# Mutating an antibody Fv against a ubiquitin-like domain

The starting design was an antibody Fv placed against a ubiquitin-like domain-containing protein from Nepetoideae, with its heavy chain over a target loop and the neighbouring strands and its light chain alongside. The target sequence may be just one domain of that protein. Every structure and binding outcome here came from computation, and nothing was measured.

Target: MEGRATTSGKSRLDQPLQHKTVVAIKSQDGDTAYYRVEREKKIGVLLSIYCKGRNIKKSDVTFIHDGVRIQPTKTFIQLGIKDGDEIDAMVHQNGGGYLC

Starting design: VH: DVQLQESGPSLVKPSQTLSLTCSVTGDSIELGLQSWIRKFPGNRLEYMGYVLDKKNYYYNPSLKSRISITRDTSKNQYYLDLNSVTTEDTATYYCANGRSPYWGQGTLVTVSA VL: DIVLTQSPATLSVTPGNSVSLSCRASQSVGHRLHWYQQKSHESPRLLIKYSNTRESGIPSRFSGSGSGTDFTLSINSVETEDFGMYFCQQNYNSPYTFGGGTKLEIK

The two are predicted to dock like this:
């Protein structure tokens, strides 16, 4: 944005240069992973990366931001997720988890 | 604006099941955490649990298998069932969403023979 | 269980003066410490979330600080409408717990 040439029209190109936002995913046991993300991307990619890295099926976990279930097709912007925000990863109840 | 309202009996006998309903207006409960909290005589608050769906819920271990929290999205309501109550379950019961700045008005439930 | 200890239990203040309310956790809760106000005959309402973030509609005289185990709710220039109970709450680890409360009353 600063010091760059302006573009014509009212396009996304008038937005600041992309910068990374740091988002945390916290599991029920307190384990926290930190990710640098592009806010205009769909969050589903991050959620898949988290599941793959922890060998968890996506069908076995629910992701919550600010008390609301995350829809994976939404962007970080659409969800209102800001730099430093935390996402809760909640493993489905199976009788053997940390919450039981 | 979102409003929550508790409803149910004000008096329950020991050993019975306490059943309460939270009715929500102004927004859908489909995506949000729906919580129950109670306030005992003497101003002690206890987080009882939440429900999101059949696979995603949390119950305070102090309540163990006595508690069930369920919902009906078609009615925009969620429910508390607390089994085998004793006089120690006498409290004001509040419904709230997981992050809501607002709770329901609360309903006093007395457990007495 | 994570125990939240609030002090003092009762705080008497003349309107216009400033106060600080303490909440101490028995183990770290990071920044997952939230403050609620409950006035007489009203439901609790959220004031401060995540230690230091004021909820929408809350007057700027309320502020929060701290992380880990030691947290403070500050009220700058107390108004008559501020008297009542104040509770801290953690949602870092289960079971989620509340502090015992601080009663703010007129001196």
């Amino acid at each position: 944005m600063e010091g760059r040439a302006t573009t014509s029209g009212k396009s996304r190109l008038d937005q600041p240069l992309q910068h990374k936002t740091v988002v945390a995913i916290k599991s029920q046991d307190g384990d926290t992973a930190y990710y640098r993300v592009e806010r205009e991307k769909k969050i589903g990619v991050l959620l898949s990366i988290y599941c793959k890295g922890r060998n968890i099926k996506k069908s076995d976990v629910t992701f919550i931001h600010d008390g609301v279930r995350i829809q994976p097709t939404k962007t970080f912007i659409q969800l209102g997720i800001k730099d430093g925000d935390e996402i809760d990863a909640m493993v489905h109840q199976n009788g053997g988890g940390y919450l039981c | 604006d979102v409003q929550l309202q508790e409803s149910g009996p004000s008096l329950v006998k020991p050993s019975q099941t306490l059943s309460l309903t939270c009715s929500v207006t102004g927004d859908s409960i489909e995506l949000g955490l729906q919580s129950w909290i109670r306030k005992f005589p003497g101003n002690r608050l206890e987080y009882m649990g939440y429900v999101l769906d059949k696979k995603n819920y949390y119950y305070n271990p102090s309540l163990k298998s006595r508690i069930s929290i369920t919902r009906d999205t078609s009615k925009n309501q969620y429910y508390l069932d607390l089994n085998s109550v004793t006089t120690e379950d006498t409290a004001t019961y509040y419904c709230a969403n997981g992050r809501s700045p607002y709770w329901g008005q609360g309903t006093l439930v007395t457990v007495s023979a | 269980d994570i125990v939240l200890t609030q002090s003092p239990a009762t705080l008497s203040v003349t309107p216009g003066n400033s106060v600080s309310l303490s909440c101490r956790a028995s183990q770290s809760v990071g920044h997952r410490l939230h403050w609620y106000q409950q006035k007489s005959h009203e439901s609790p309402r959220l004031l401060i979330k995540y230690s230091n973030t004021r909820e929408s509609g809350i007057p700027s005289r309320f502020s929060g600080s701290g992380s880990g185990t030691d947290f403070t709710l500050s009220i700058n220039s107390v108004e008559t409408e501020d008297f009542g109970m104040y509770f801290c709450q953690q949602n870092y680890n289960s079971p989620y717990t509340f502090g015992g409360g601080t009663k703010l009353e007129i001196k």

Heavy-chain residues carry the prefix H: and light-chain residues L:, while unprefixed residues belong to the target. Numbering runs sequentially along each chain and follows no antibody scheme.

In CDR-H1, H:Leu31 and H:Leu33 made backbone hydrogen bonds with the target loop at Arg69 and Gly67. From CDR-H2, H:Asp53 formed a salt bridge with Arg69, H:Tyr50 rested on Met90, and H:Lys55 and H:Asn56 met His92. On the light chain, L:Arg32 paired with Glu86 and Asp88, and L:Tyr92 lay against Lys26. A script chose the mutations, and each design was built on and compared with the best so far, called the reference.

1. L:Tyr92Phe was predicted to leave the stability of the complex about the same. This CDR-L3 tyrosine had lain against Lys26 and hydrogen bonded to it through its own backbone. Phenylalanine kept the packing but lost the bond as the pose shifted, and L:Arg32 came close to the like-charged Lys26. The tyrosine hydroxyl appeared dispensable, and the starting design remained the reference.

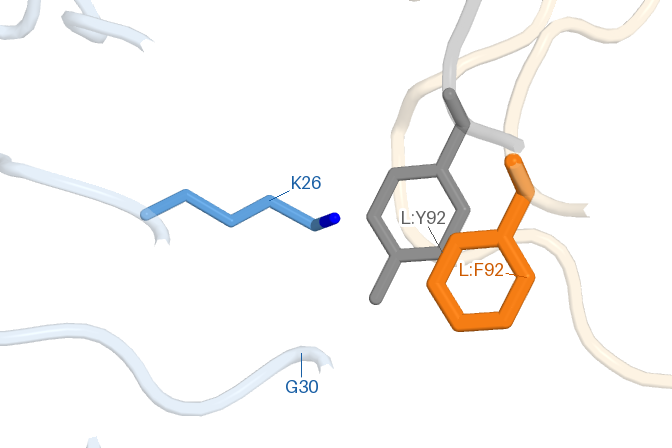
L:Tyr92Phe beside Lys26 and Gly30, with the old side chain in gray, the new one in orange and target residues in blue. The close-ups each come from a single predicted structure, whose polar contacts are dashed; a bond that most other predictions lack is treated as absent in the text.

2. H:Arg99Ile was expected neither to help nor to hurt. Neither residue made a lasting contact with the target from this CDR-H3 position, although the pose moved. Trading a charge for a branched hydrocarbon probably meant little with no partner to sense it, and the mutation was not kept.

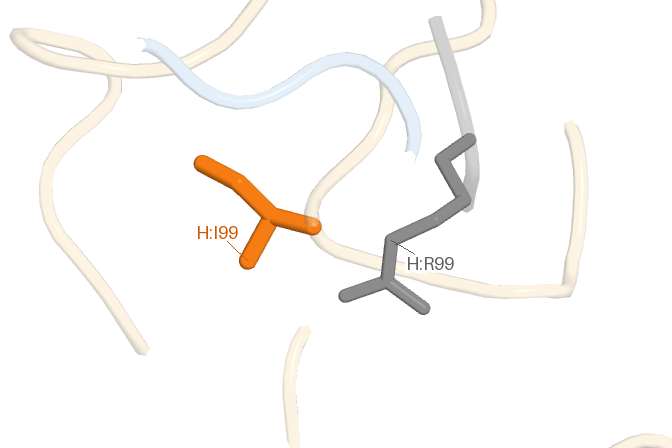
H:Arg99Ile, with the old binder laid onto the new pose and no target residue near enough to draw.

3. With H:Asp53Gln, predicted stability hardly changed. The salt bridge to Arg69 became a hydrogen bond from the neutral amide. As the pose adjusted, H:Leu52 left Arg69 for Thr62 and Met90, H:Leu33 stopped packing on Gly67, and H:Asn56 bonded to the Met90 backbone. These gains and losses may have cancelled, and the reference stood.

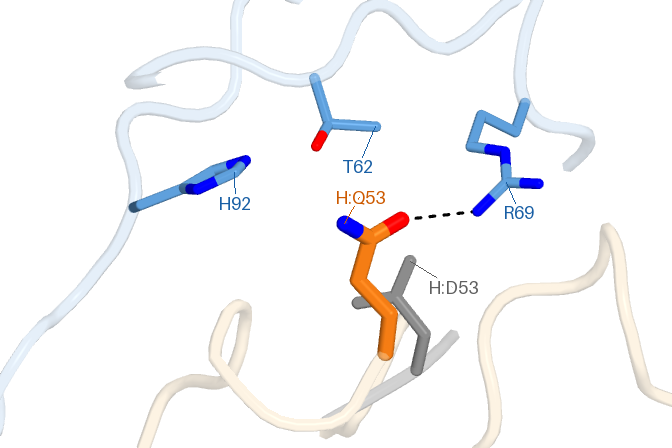
H:Asp53Gln with target residues Thr62, Arg69 and His92.

4. L:Tyr96Gln made no real difference to the prediction. The CDR-L3 tyrosine had only grazed Met90, and glutamine only grazed Tyr98. The pose shifted and brought H:Tyr57 against Asn94 and Gly95, with no net benefit. The ring seemed to contribute little to the interface, but there was no advantage in replacing it.

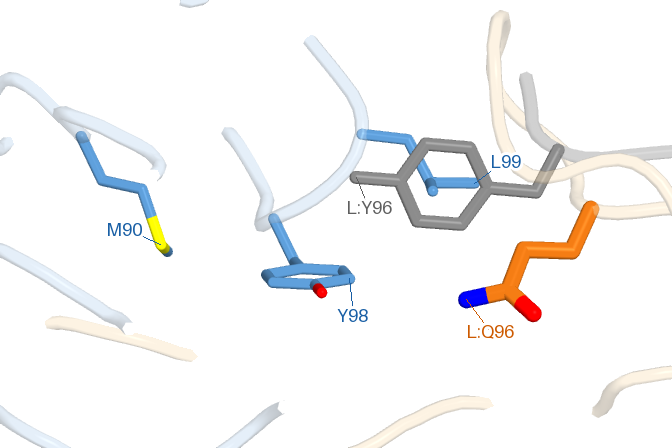
L:Tyr96Gln with target residues Met90, Tyr98 and Leu99.

5. H:Leu31Val + H:Lys55Arg came out level with the reference in predicted stability. Valine kept the backbone hydrogen bond with Arg69 but leaned on Val68, where leucine had covered Arg69 and Gln71. Arginine stayed against His92 and added a hydrogen bond to it, while L:Arg32 again approached Lys26. Both mutations preserved the general chemistry of their positions, and neither was carried forward.

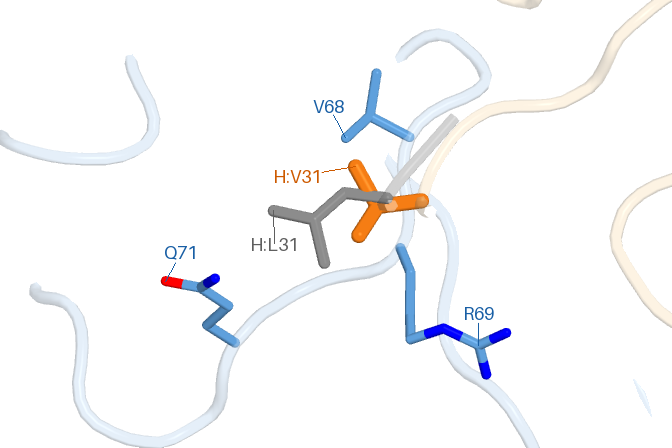
H:Leu31Val with target residues Val68, Arg69 and Gln71.

6. H:Leu31Asp was predicted to stabilize the complex. Leucine had offered Arg69 a backbone hydrogen bond and a nonpolar surface. Aspartate kept both the bond and the packing, and added a salt bridge. In the shifted pose, the H:Glu30 backbone also bonded to Arg69, and H:Asn56 reached Met90. A carboxylate complements the positive tip of arginine as neither leucine nor valine can, which probably explains the gain. This design became the reference.

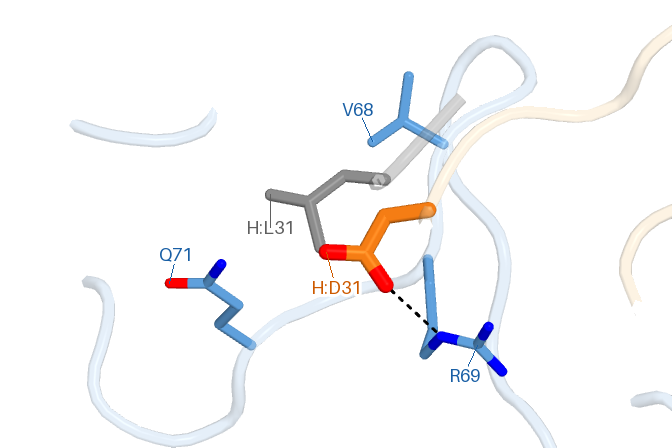
H:Leu31Asp with target residues Val68, Arg69 and Gln71.

7. H:Lys55Arg, now on its own, had no clear predicted effect. Lysine had lain on His92 and shared a backbone hydrogen bond with Gln93. Arginine retained these and, with a change of pose, added a salt bridge to Asp60 and hydrogen bonds to His92 and the Ser59 backbone. Exposed polar contacts compete with water, which may be why they brought no advantage. Lysine stayed.

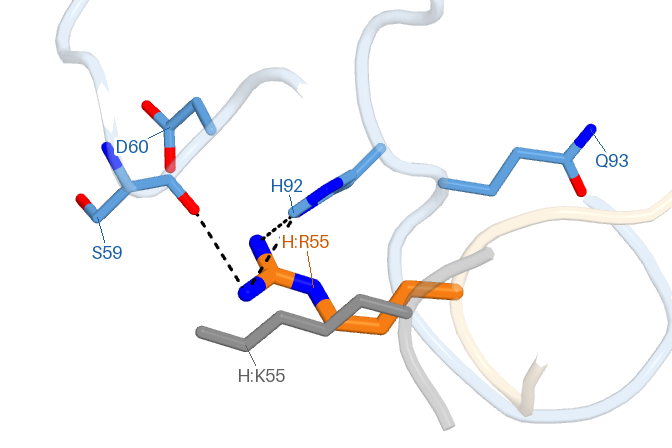
H:Lys55Arg with target residues Ser59, Asp60, His92 and Gln93.

8. For H:Tyr57Thr, the complex was predicted to be about as stable as before. This CDR-H2 tyrosine had brushed Gln93, Gly96 and Gly97 near the target's C-terminus. The smaller threonine made no persistent contact, and the pose moved. Such glancing contacts with a glycine-rich tail were probably worth little, and the reference was unchanged.

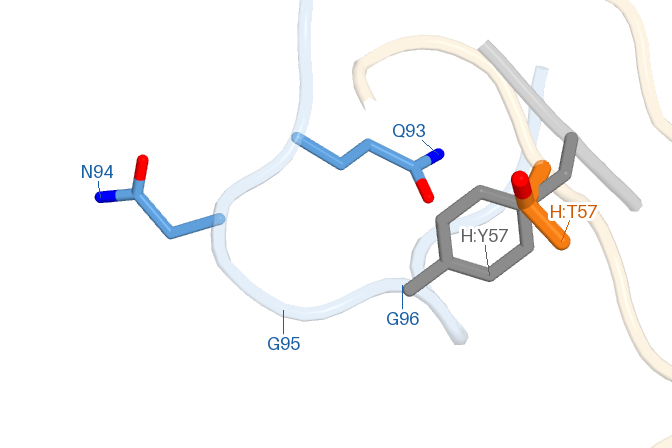
H:Tyr57Thr with target residues Gln93, Asn94, Gly95 and Gly96.

9. L:Tyr92Ile was expected to hurt binding. Isoleucine kept the backbone hydrogen bond to Lys26 but no longer packed against it. The pose shifted, and the heavy chain lost the H:Lys55 backbone bond with Gln93 and the H:Asn56 contact with Met90. Phenylalanine had done the reverse in design 1, keeping the packing and losing the bond at no apparent cost. Together they suggest that a flat ring along the lysine side chain was the useful feature, so tyrosine was retained.

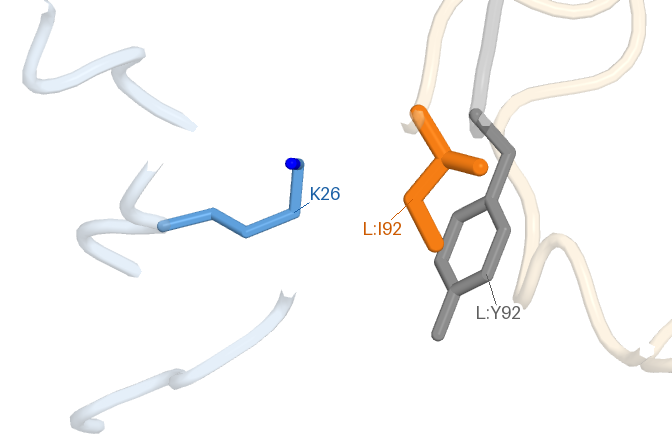
L:Tyr92Ile with target residue Lys26.

10. H:Gly98Gln left predicted binding essentially where it was. Glycine in CDR-H3 had made only faint contact with Asp66, whereas glutamine settled against Asp66 and Gly67. There was evidently room for a side chain, but filling it gave no clear return, and the mutation was dropped.

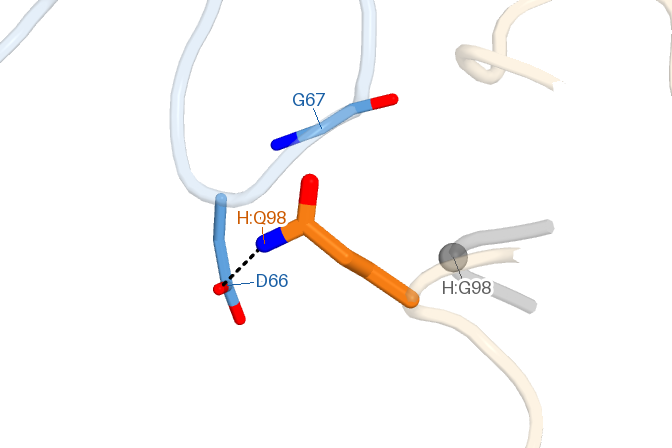
H:Gly98Gln with target residues Asp66 and Gly67.

11. L:Asn93Leu was expected to help. Asparagine had scarcely reached Lys26 from CDR-L3, while leucine packed against Asp29, and its neighbour L:Tyr92 gained contact with Gly30. A hydrophobic residue is not an obvious partner for aspartate, but it can cover the backbone and methylene group without engaging the charge. A closer fit around this target turn was the likely benefit, and the design became the new reference.

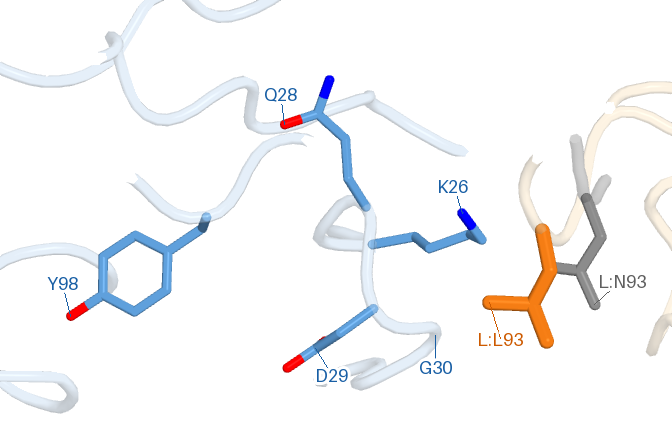
L:Asn93Leu with target residues Lys26, Gln28, Asp29, Gly30 and Tyr98.

12. L:Lys49Leu + L:Leu93Met was predicted to destabilize the complex severely. In the reference, the framework residue L:Lys49 formed a salt bridge with Asp66, and leucine there had no stable contact. Methionine at L:93 gave up the packing on Asp29, and L:Tyr92 lost Gly30. A new hydrogen bond from H:Asp31 to Gln71 did not compensate. The light chain had let go in separate places, but the damage could not be assigned to either mutation alone. Both were discarded.

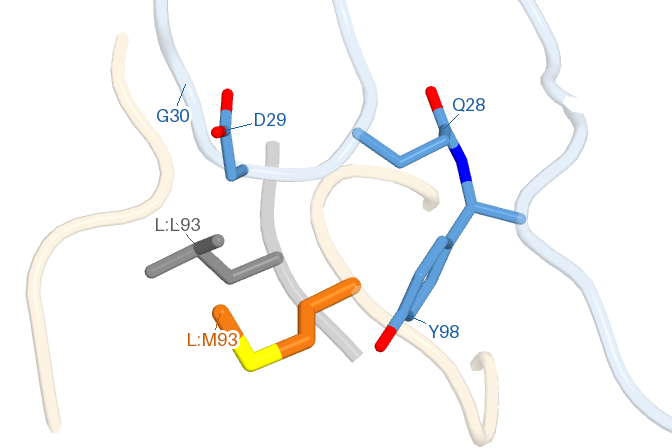
L:Leu93Met with target residues Gln28, Asp29, Gly30 and Tyr98.

13. H:Lys55Arg, made on the updated reference, was again predicted to be neutral. Lysine had simply rested on His92. Arginine did so too, while hydrogen bonding to it and pairing with Asp60. As in design 7, a richer set of polar contacts did not translate into a better prediction, and the reference held.

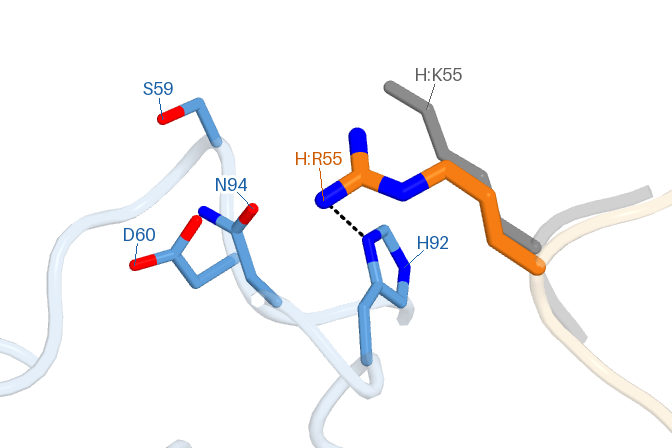
H:Lys55Arg with target residues Ser59, Asp60, His92 and Asn94.

14. H:Asn56Leu + H:Arg99Ile was predicted to stabilize the complex. At H:56, a hydrogen bond to Thr62 gave way to leucine packing on Thr62 and Met90, whose methyl group and thioether side chain suit a nonpolar partner. At H:99, arginine had by now come to lie on Val68, which isoleucine only skimmed. H:Asp31 also gained a hydrogen bond to Gln71. The leucine is the more plausible source of the gain, since H:Arg99Ile was neutral in design 2. That was a different background, however, and H:Asn56Leu was never tried alone. Both mutations passed into the reference.

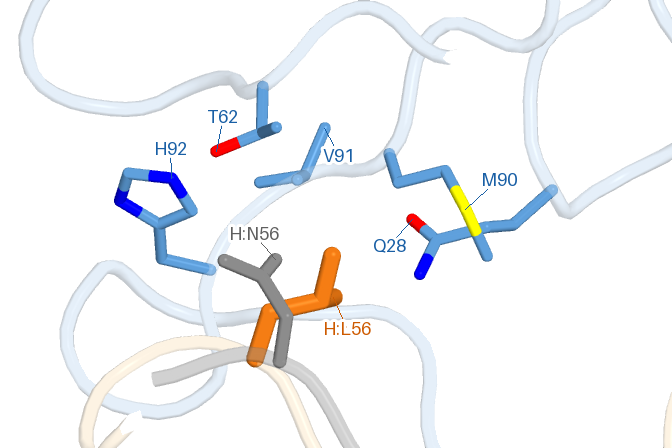
H:Asn56Leu with target residues Gln28, Thr62, Met90, Val91 and His92.

15. On this background, H:Lys55Arg was expected to make little difference. Arginine preserved lysine's packing on His92 and its backbone bond with Gln93. This time it formed no salt bridge with Asp60 and sat near the like-charged Arg69. Its tip had found different neighbours in different designs without changing the outcome, suggesting that it mattered little. Lysine was kept.

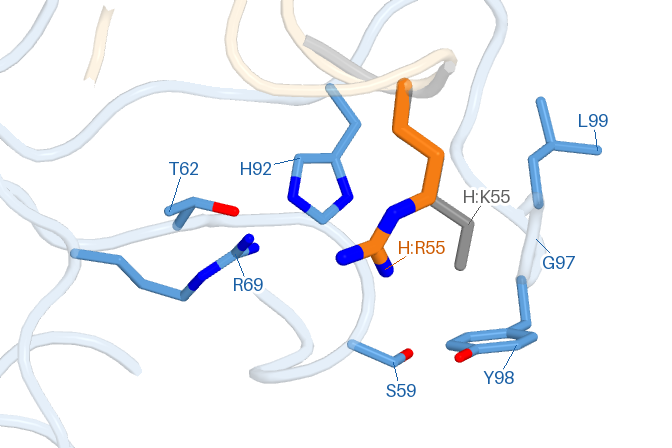
H:Lys55Arg with target residues Ser59, Thr62, Arg69, His92, Gly97, Tyr98 and Leu99.

16. H:Leu33Met neither stabilized nor destabilized the predicted complex appreciably. Like leucine, methionine lay against Gly67 and shared a backbone hydrogen bond with it, and the longer side chain also reached Ile64. Either hydrophobic residue seemed to serve at this CDR-H1 position, so the reference did not change.

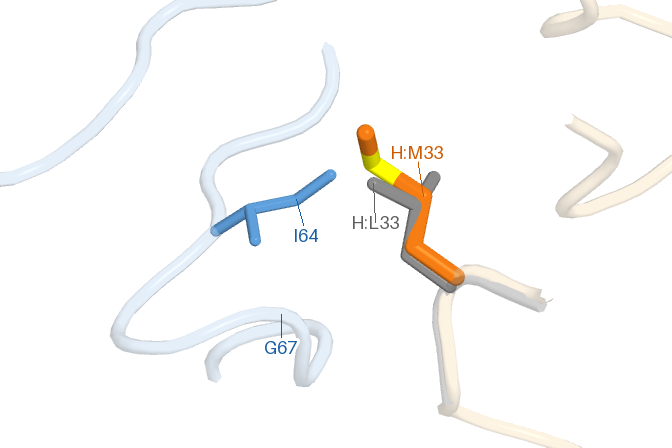
H:Leu33Met with target residues Ile64 and Gly67.

The best design overall was design 14, carrying H:Leu31Asp + H:Asn56Leu + H:Arg99Ile + L:Asn93Leu. It was predicted to form a far more stable complex than the starting design, with moderate confidence in the modelled interface.

Final design: VH: DVQLQESGPSLVKPSQTLSLTCSVTGDSIEDGLQSWIRKFPGNRLEYMGYVLDKKLYYYNPSLKSRISITRDTSKNQYYLDLNSVTTEDTATYYCANGISPYWGQGTLVTVSA VL: DIVLTQSPATLSVTPGNSVSLSCRASQSVGHRLHWYQQKSHESPRLLIKYSNTRESGIPSRFSGSGSGTDFTLSINSVETEDFGMYFCQQNYLSPYTFGGGTKLEIK

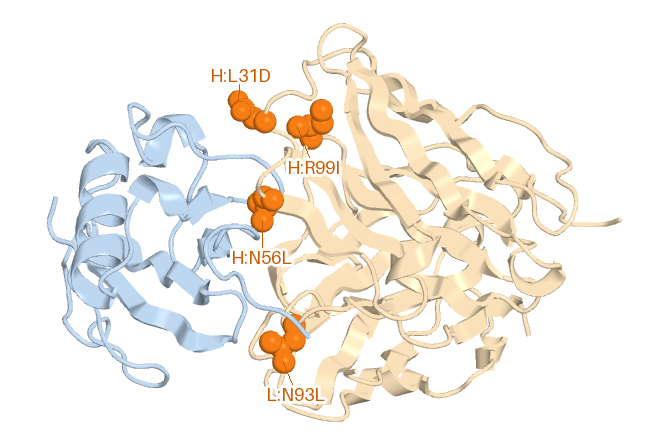
The whole final complex, with the target in pale blue, the binder in pale orange and side chains that differ from the start as orange spheres.

## What this target wants from a binder

The predictions favor meeting the target's Arg69 with an acidic side chain. Aspartate at H:31 gave a predicted gain there, while H:53 accepted either aspartate or glutamine. Backbone hydrogen bonds from H:31 and H:33 held the same target loop, with leucine or methionine at H:33 covering Gly67.

On the neighbouring strands, Thr62 and Met90 appeared to suit nonpolar packing from H:Leu56, with H:Tyr50 also on Met90, although the leucine's benefit was seen only alongside H:Arg99Ile. Either lysine or arginine at H:55 served against His92.

On the light chain, the predictions favor an aromatic ring at L:92 against Lys26 and leucine at L:93 against Asp29. The best design also kept basic residues opposite the target's acids, with L:Arg32 at Glu86 and Asp88 and L:Lys49 at Asp66, though neither was tested alone.

The changes to avoid, by these predictions, are replacing the L:92 ring with isoleucine and giving up L:Lys49 and L:Leu93 together. Extra contacts from H:55 or H:98 brought no predicted gain, and neither did the mutations at the barely engaged H:57 and L:96.